# Fitting a helical minibinder to Immunity protein 42

The target is Immunity protein 42 from unclassified Lachnospiraceae, or possibly one domain of it: MVIGDPCKFGFIIERIREWEASGTYQSGIVFLFLDNTIYPDTVRNTTLNVDLYHLTRDDSPFMNPVIDPDLYELEKDKLFKTLYTEDMETDQDYKYVWWELQEIGDAGFKIFSISNGKKIKIFGAKLRIDDVDLLNMVELDLDEYLSITNELKDYVDHGYEEGYKN

The starting binder has 86 residues: GKEALKEIIDVLYEYLAEFFKKNKDNGNKKLSKEEREEYAIALLLRNVLKKNINDNDSEEKEKIETLLRVMAKRYPFLREYFEKLF

Here is the predicted structure of the unmutated complex.
Amino acid sequence: MVIGDPCKFGFIIERIREWEASGTYQSGIVFLFLDNTIYPDTVRNTTLNVDLYHLTRDDSPFMNPVIDPDLYELEKDKLFKTLYTEDMETDQDYKYVWWELQEIGDAGFKIFSISNGKKIKIFGAKLRIDDVDLLNMVELDLDEYLSITNELKDYVDHGYEEGYKN
Amino acid sequence: GKEALKEIIDVLYEYLAEFFKKNKDNGNKKLSKEEREEYAIALLLRNVLKKNINDNDSEEKEKIETLLRVMAKRYPFLREYFEKLF
């Protein structure tokens, strides 16, 4: 299943029943697209009903982005450094980082977001031993963003099955 | 095996090179839903192939083969490249 737009913001998600060892957990792939870049850069077995369940909770930074118009207007590199410092170094409230994407995190990538109430900025970064590299930033309308996140939530709410319709 | 996976990769490289050559101007072009799906899958396959070139892990190769078989069943445009190898 492909959600959104790989040239902007989107996902590819496939349940792979061949990887499932038990009836409790659904296994598959989760790939994020930001501006033609794919996250992660390896094939990883993701527990869909863990990562995507937590990602799509109403209180997650994915479903409920922080709205801060003044912070939003900072220059790209300064803005990213501020979000990274707050979530990864000082307050650790995880207000901007999508920590729920555990397999992407284990692959060494972190995703951050912030909104001004009309648009959203999404940052993709690579963690290094002593540093962090900003790889991408995308900006899109908040309504377009929420249409994509709600489509992902529908997939989760309907039990990780493609083509669900009532 | 390892030789079958290498053959799949060689065929996929030719397909992906031609695909991306035809679509090199797509960065500013609005894609249809079907085009977005095909392009997303092409990006995934390219990244999978890139890692597999440098990887000697047999478990990683088996995982990639399983993924490719699943993708070939779900996406008909891939089927002709994979069915003669599986």

The site centres on hydrophobic strand residues of the target: Val2, Ile12, Ile29, Phe31, Phe33 and Ile38. Binder helix 2 runs across this patch from the target's Pro6 to its Asp41, while helix 3 meets its Val43, Trp19, Glu18 and Glu14. All structures and binding changes here are computed predictions, not measurements.

## The helices over the hydrophobic patch

With leucine 43 to lysine and leucine 67 to methionine, binding should stay about the same. Lys43 still reaches the target's Phe33 and now hydrogen-bonds to its Asn36, while Met67 retains target Ile29 and Val43. The starting design remains the current lead.

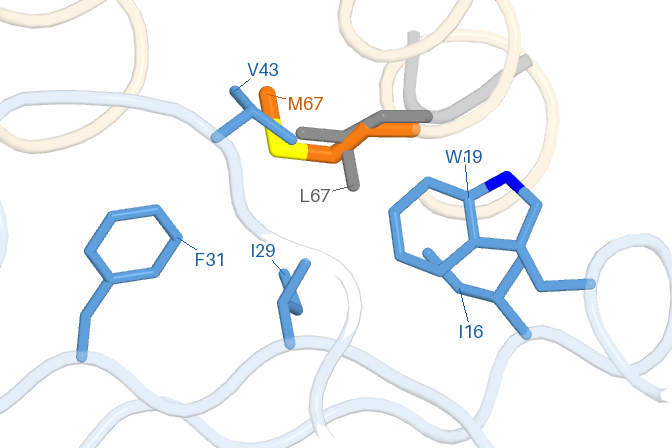
Leucine 67 to methionine near target Ile29 and Val43, with the old side chain gray, the new one orange and target residues blue. Here and below, any dashes link polar atoms that lie close in one sampled model; some don't hold up in repeat predictions, and the text doesn't count them.

The predicted effect of phenylalanine 20 to arginine with isoleucine 41 to alanine is improved binding, so both mutations carry forward. Position 20 makes no consistent target contact, and position 41 only grazes target Ile12 before and after. The benefit may be indirect, since new contacts appear elsewhere, including a salt bridge from binder Arg69 to target Glu18.

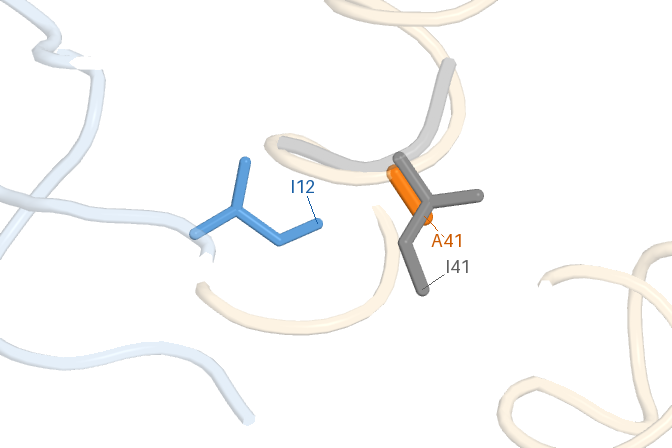
Isoleucine 41 to alanine beside target Ile12.

As for glutamate 37 to leucine with valine 70 to isoleucine, the mutant is expected to bind about as well as the current lead, which stays. Leu37 covers target Val2 as the glutamate did, and Ile70, despite its extra carbon, merely brushes target Glu14 and Ile16.

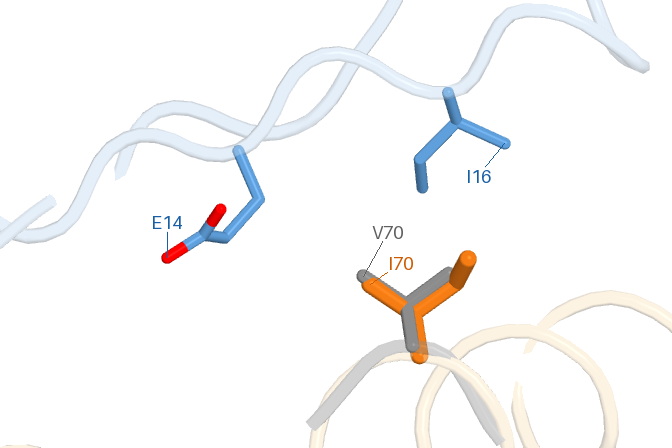
Valine 70 to isoleucine beside target Glu14 and Ile16.

After leucine 44 to phenylalanine and valine 48 to leucine, the modelled grip is about as tight as before, and neither is kept. Phe44 adds target Ile29 and Phe33, and Leu48 adds target Thr42. Helix 3, however, loses a contact with target Trp19 and the bridge to Glu18, perhaps cancelling the gain.

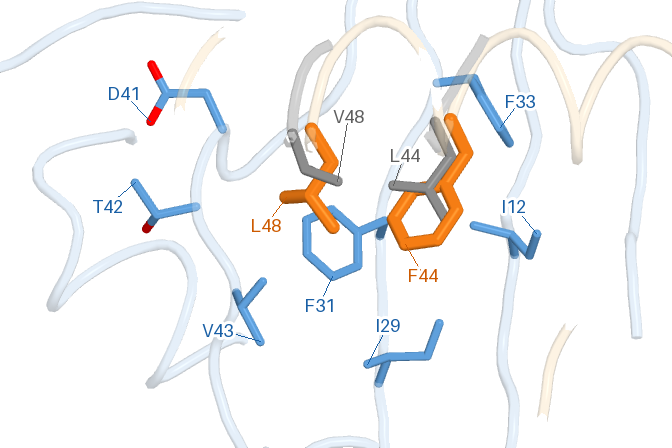
Leucine 44 to phenylalanine and valine 48 to leucine over target Ile12, Phe31 and Val43.

Predicted binding falls with glutamate 37 to glutamine and valine 48 to proline. Gln37 keeps target Val2, but Pro48 shifts from target Val43 toward Ile38, Asp41 and Thr42, and the binder's Leu43 and Asn47 each lose a partner. Proline lacks a backbone amide hydrogen and may distort helix 2.

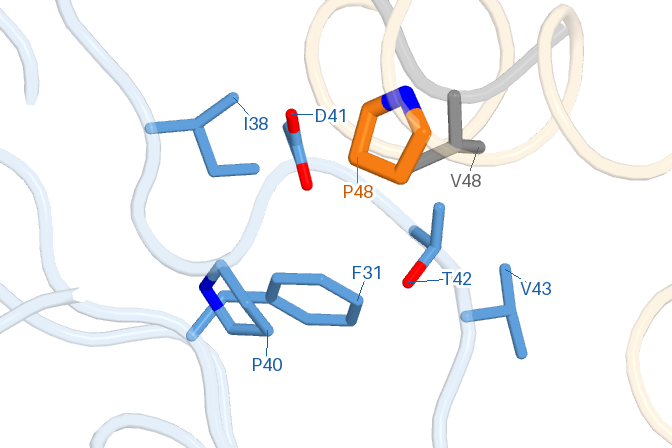
Valine 48 to proline among target Phe31, Ile38, Asp41 and Val43.

When leucine 67 to phenylalanine is paired with arginine 74 to isoleucine, affinity should be essentially unchanged, so the current lead stands. The ring gains target Trp19, Phe31 and Val43, while Ile74 gives up salt bridges to target Glu14 and Glu162. Extra burial may offset the lost charge pairing.

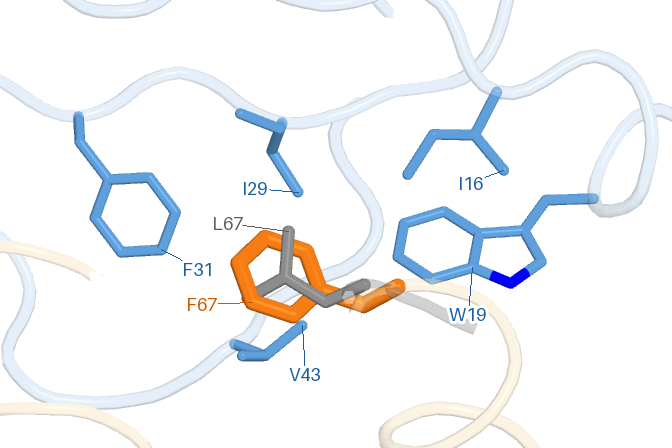
Leucine 67 to phenylalanine among target Trp19, Ile29, Phe31 and Val43.

## Helix 2 near the target's N-terminus

The computed effect of glutamate 37 to phenylalanine with leucine 43 to isoleucine is weaker binding. Phe37 adds target Asn166, but Ile43 retains only target Phe33, losing Asn36 and Ile38. Branching close to the backbone may be the wrong shape here, although the two mutations cannot be separated.

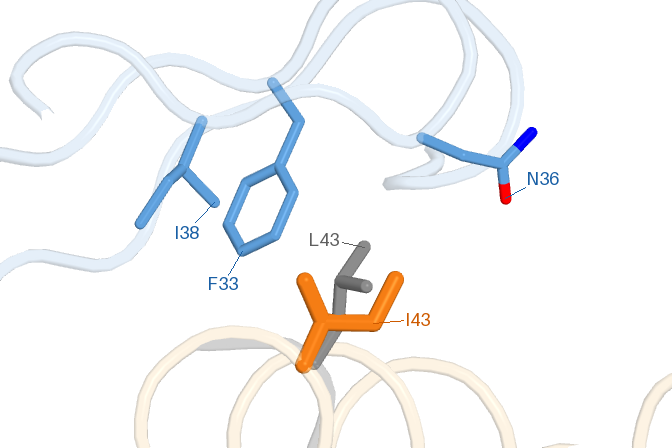
Leucine 43 to isoleucine beside target Phe33, Asn36 and Ile38.

With alanine 41 to valine and leucine 44 to tyrosine, the mutant ends up a poorer predicted binder. Val41 hardly engages, and Tyr44 adds target Ile29 while helix 3 loses contacts with target Glu18 and Trp19. The Phe44 mutant tolerated those same losses, so the cost may lie in burying a hydroxyl or enlarging position 41.

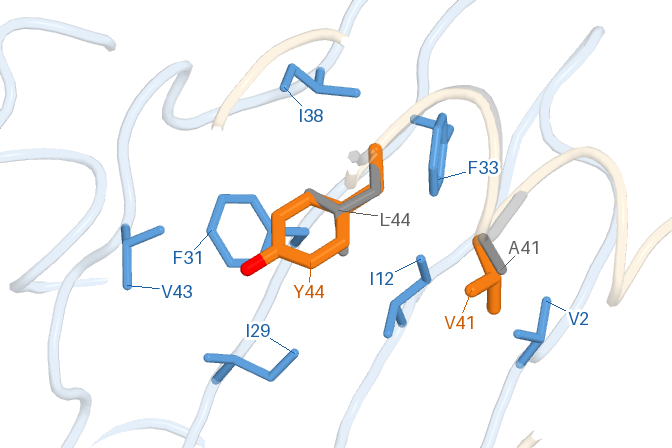
Alanine 41 to valine and leucine 44 to tyrosine near target Val2, Ile12 and Phe31.

After alanine 40 to methionine and lysine 51 to tyrosine, the binder is expected to hold far more loosely. Met40 extends to target Gly10, Phe11 and Ile12, but these extra contacts may reflect crowding. Tyr51 also forfeits the salt bridge to target Asp41, and either change could account for the drop.

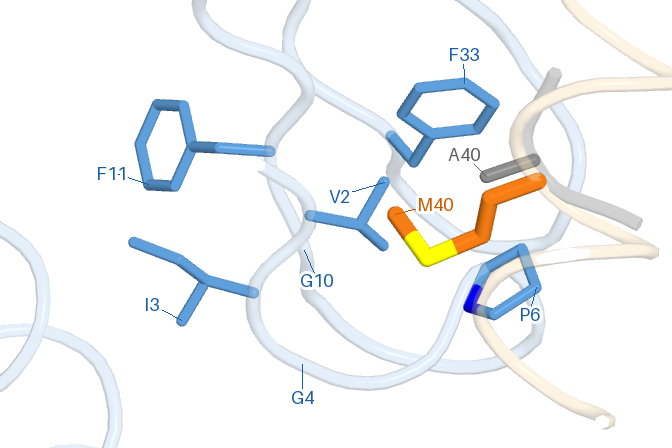
Alanine 40 to methionine among target Val2, Pro6, Gly10, Phe11 and Phe33.

Modelled binding rises with glutamate 37 to arginine and alanine 40 to glycine, and this mutant becomes the current lead. Arg37 keeps target Val2 and adds Asn166, while binder Lys33 hydrogen-bonds to the backbone of target Lys165. Gly40 only skims the surface that alanine rested against. A smaller residue may let the helix settle, or the charge reversal may suit this acidic target.

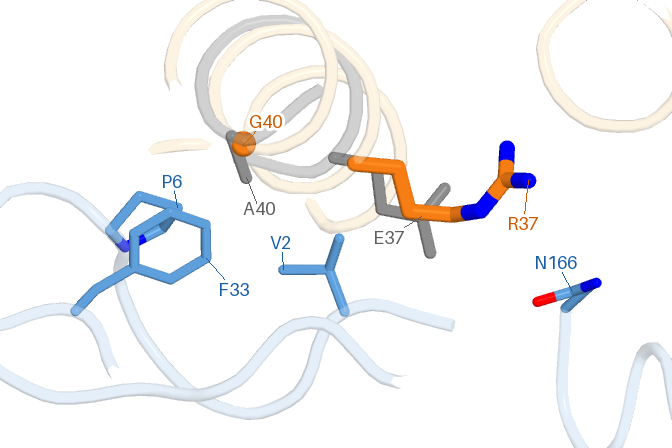
Glutamate 37 to arginine and alanine 40 to glycine near target Val2, Pro6, Phe33 and Asn166.

## Around the target's Phe31 and Val43

With leucine 44 to valine and asparagine 47 to leucine, binding should weaken. Val44 retains target Ile12 and Phe31. Leu47 spreads beyond target Ile38 onto Phe31, Asp41 and Thr42, while binder Val48 loses target Phe31 and binder Leu43 loses target Asn36. The new leucine may be displacing its neighbours.

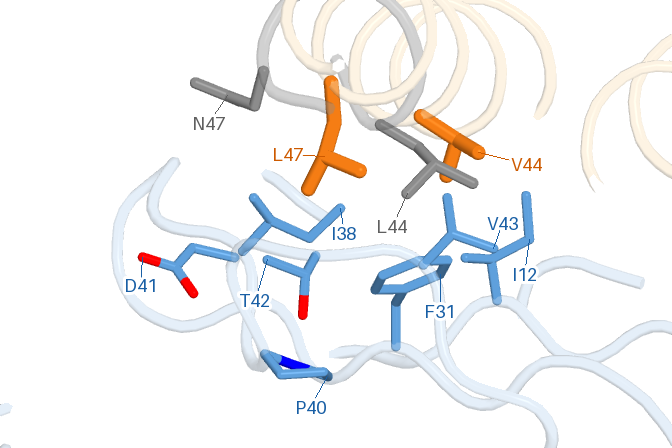
Leucine 44 to valine and asparagine 47 to leucine over target Ile12, Phe31 and Ile38.

Lysine 63 to methionine with threonine 66 to serine has little predicted effect, and neither is kept. Met63 adds target Arg44 and Asn45, and Ser66 gains a hydrogen bond to target Trp19. Against that, the binder's Lys33 and Glu60 lose their hydrogen bonds to the target backbone.

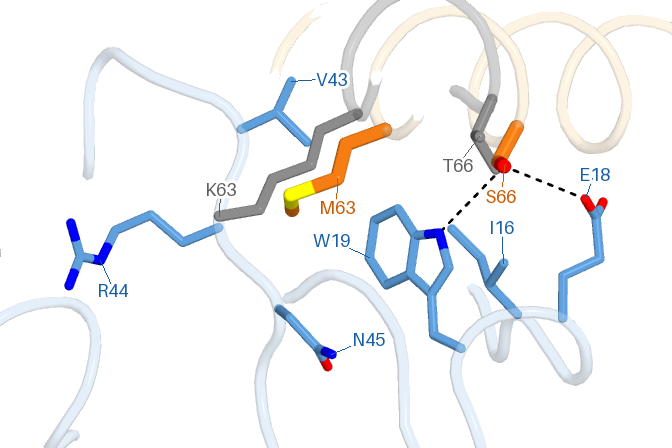
Lysine 63 to methionine and threonine 66 to serine near target Glu18, Trp19 and Val43.

As for asparagine 47 to leucine with arginine 74 to lysine, the mutant is predicted to bind less well. Lys74 preserves both salt bridges but drops the hydrogen bond to the backbone of target Arg15. Leu47 again reaches target Phe31, with the same losses at binder Leu43 and Val48.

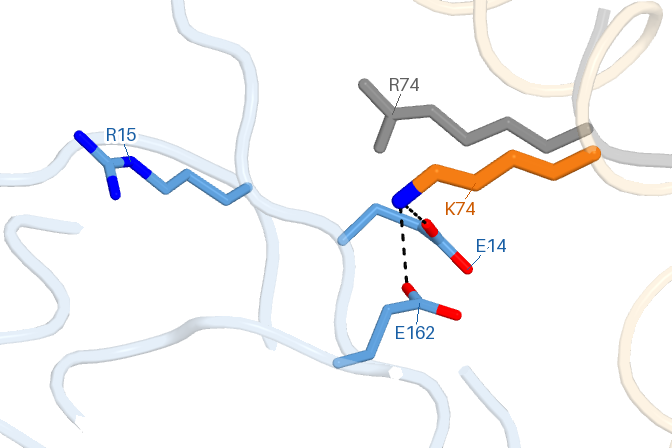
Arginine 74 to lysine beside target Glu14, Arg15 and Glu162.

After asparagine 47 to leucine and lysine 63 to methionine, the computed hold is looser than the current lead's. Met63 keeps target Trp19 and Val43, while binder Leu43 and Val48 lose the same partners once more. That recurrence implicates Leu47, though it is never tested alone.

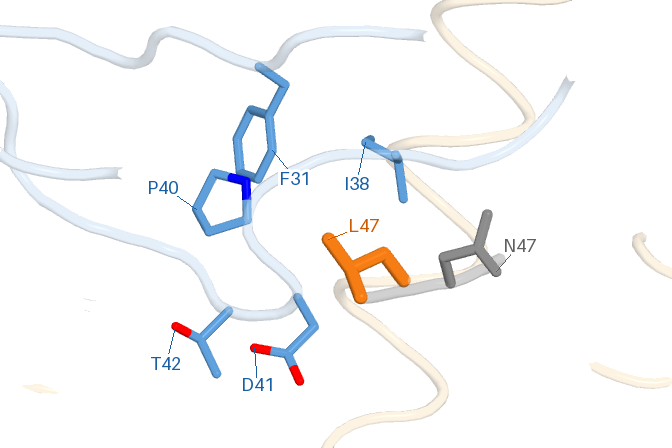
Asparagine 47 to leucine among target Phe31, Ile38 and Asp41.

Predicted binding drops steeply with glutamate 60 to lysine and leucine 67 to aspartate. This mutant cannot be placed reliably on the target, so there are no new contacts to interpret. In the current lead, Glu60 hydrogen-bonds to the backbone of target Val43, and Leu67 lies against target Ile29 and Val43. Burying a carboxylate there is probably costly, given that mutants carrying methionine or phenylalanine held level.

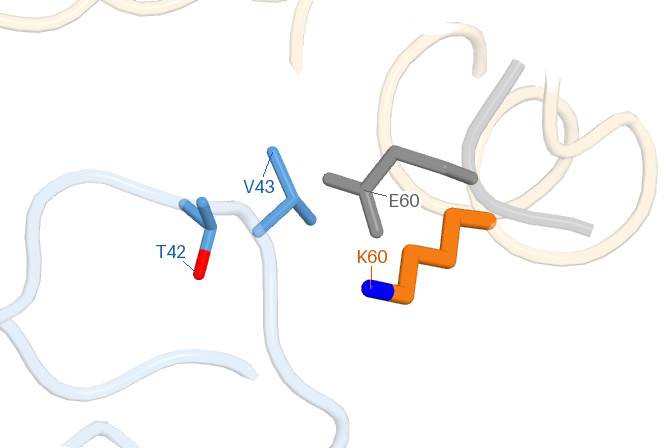
Glutamate 60 to lysine near target Thr42 and Val43, with the mutant laid onto the earlier design's pose.

When phenylalanine 19 to lysine accompanies leucine 44 to valine, binding should hold steady, and the current lead stays. Binder position 19 has no stable target contact either way, and Val44 keeps target Phe31 while trading Ile12 for Phe33. Valine thus seems tolerable, which further implicates Leu47 in their earlier pairing.

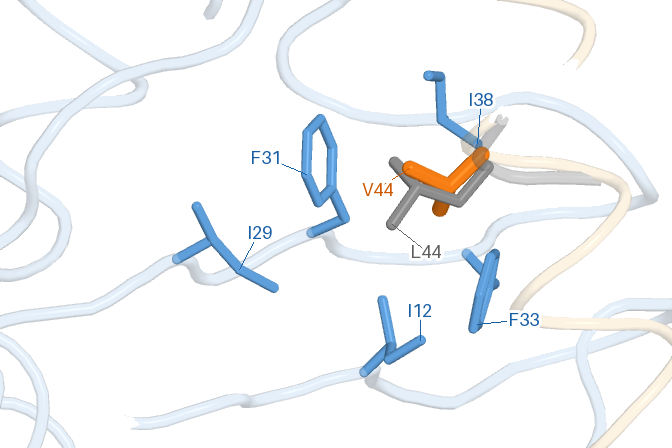
Leucine 44 to valine over target Ile12, Phe31 and Phe33.

## The whole interface

The best design carries phenylalanine 20 to arginine, glutamate 37 to arginine, alanine 40 to glycine and isoleucine 41 to alanine. It is predicted to bind better than the start, with a confidently modelled interface.

Its sequence is: GKEALKEIIDVLYEYLAEFRKKNKDNGNKKLSKEERREYGAALLLRNVLKKNINDNDSEEKEKIETLLRVMAKRYPFLREYFEKLF

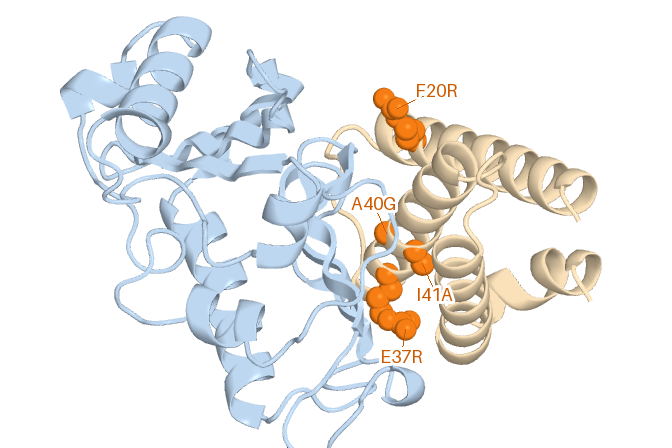
The final complex, with the target pale blue, the binder pale orange and side chains that differ from the start as orange spheres.

The predictions favor hydrophobic side chains at binder positions 44, 48 and 67, covering the target's Ile12, Ile29, Phe31 and Val43, with no evident reward for extra bulk. Position 43 seems to need enough reach for both target Phe33 and Asn36, as leucine and lysine have. Small residues at 40 and 41 and arginines at 20 and 37 are favored too, though they arrive in pairs and share the credit.

Around that core, the preferred design pairs its Lys51 with target Asp41, its Arg69 with target Glu18, and its Arg74 with target Glu14 and Glu162. Its Tyr39 and Tyr75 hydrogen-bond to target Asn36 and Glu14, respectively.

The predictions argue most consistently for keeping asparagine over leucine at 47. On thinner evidence, they discourage isoleucine at 43, tyrosine at 44 and proline at 48. The largest predicted losses come from pairing bulk at 40 with removal of Lys51, and from pairing an acid at 67 with a charge reversal at 60.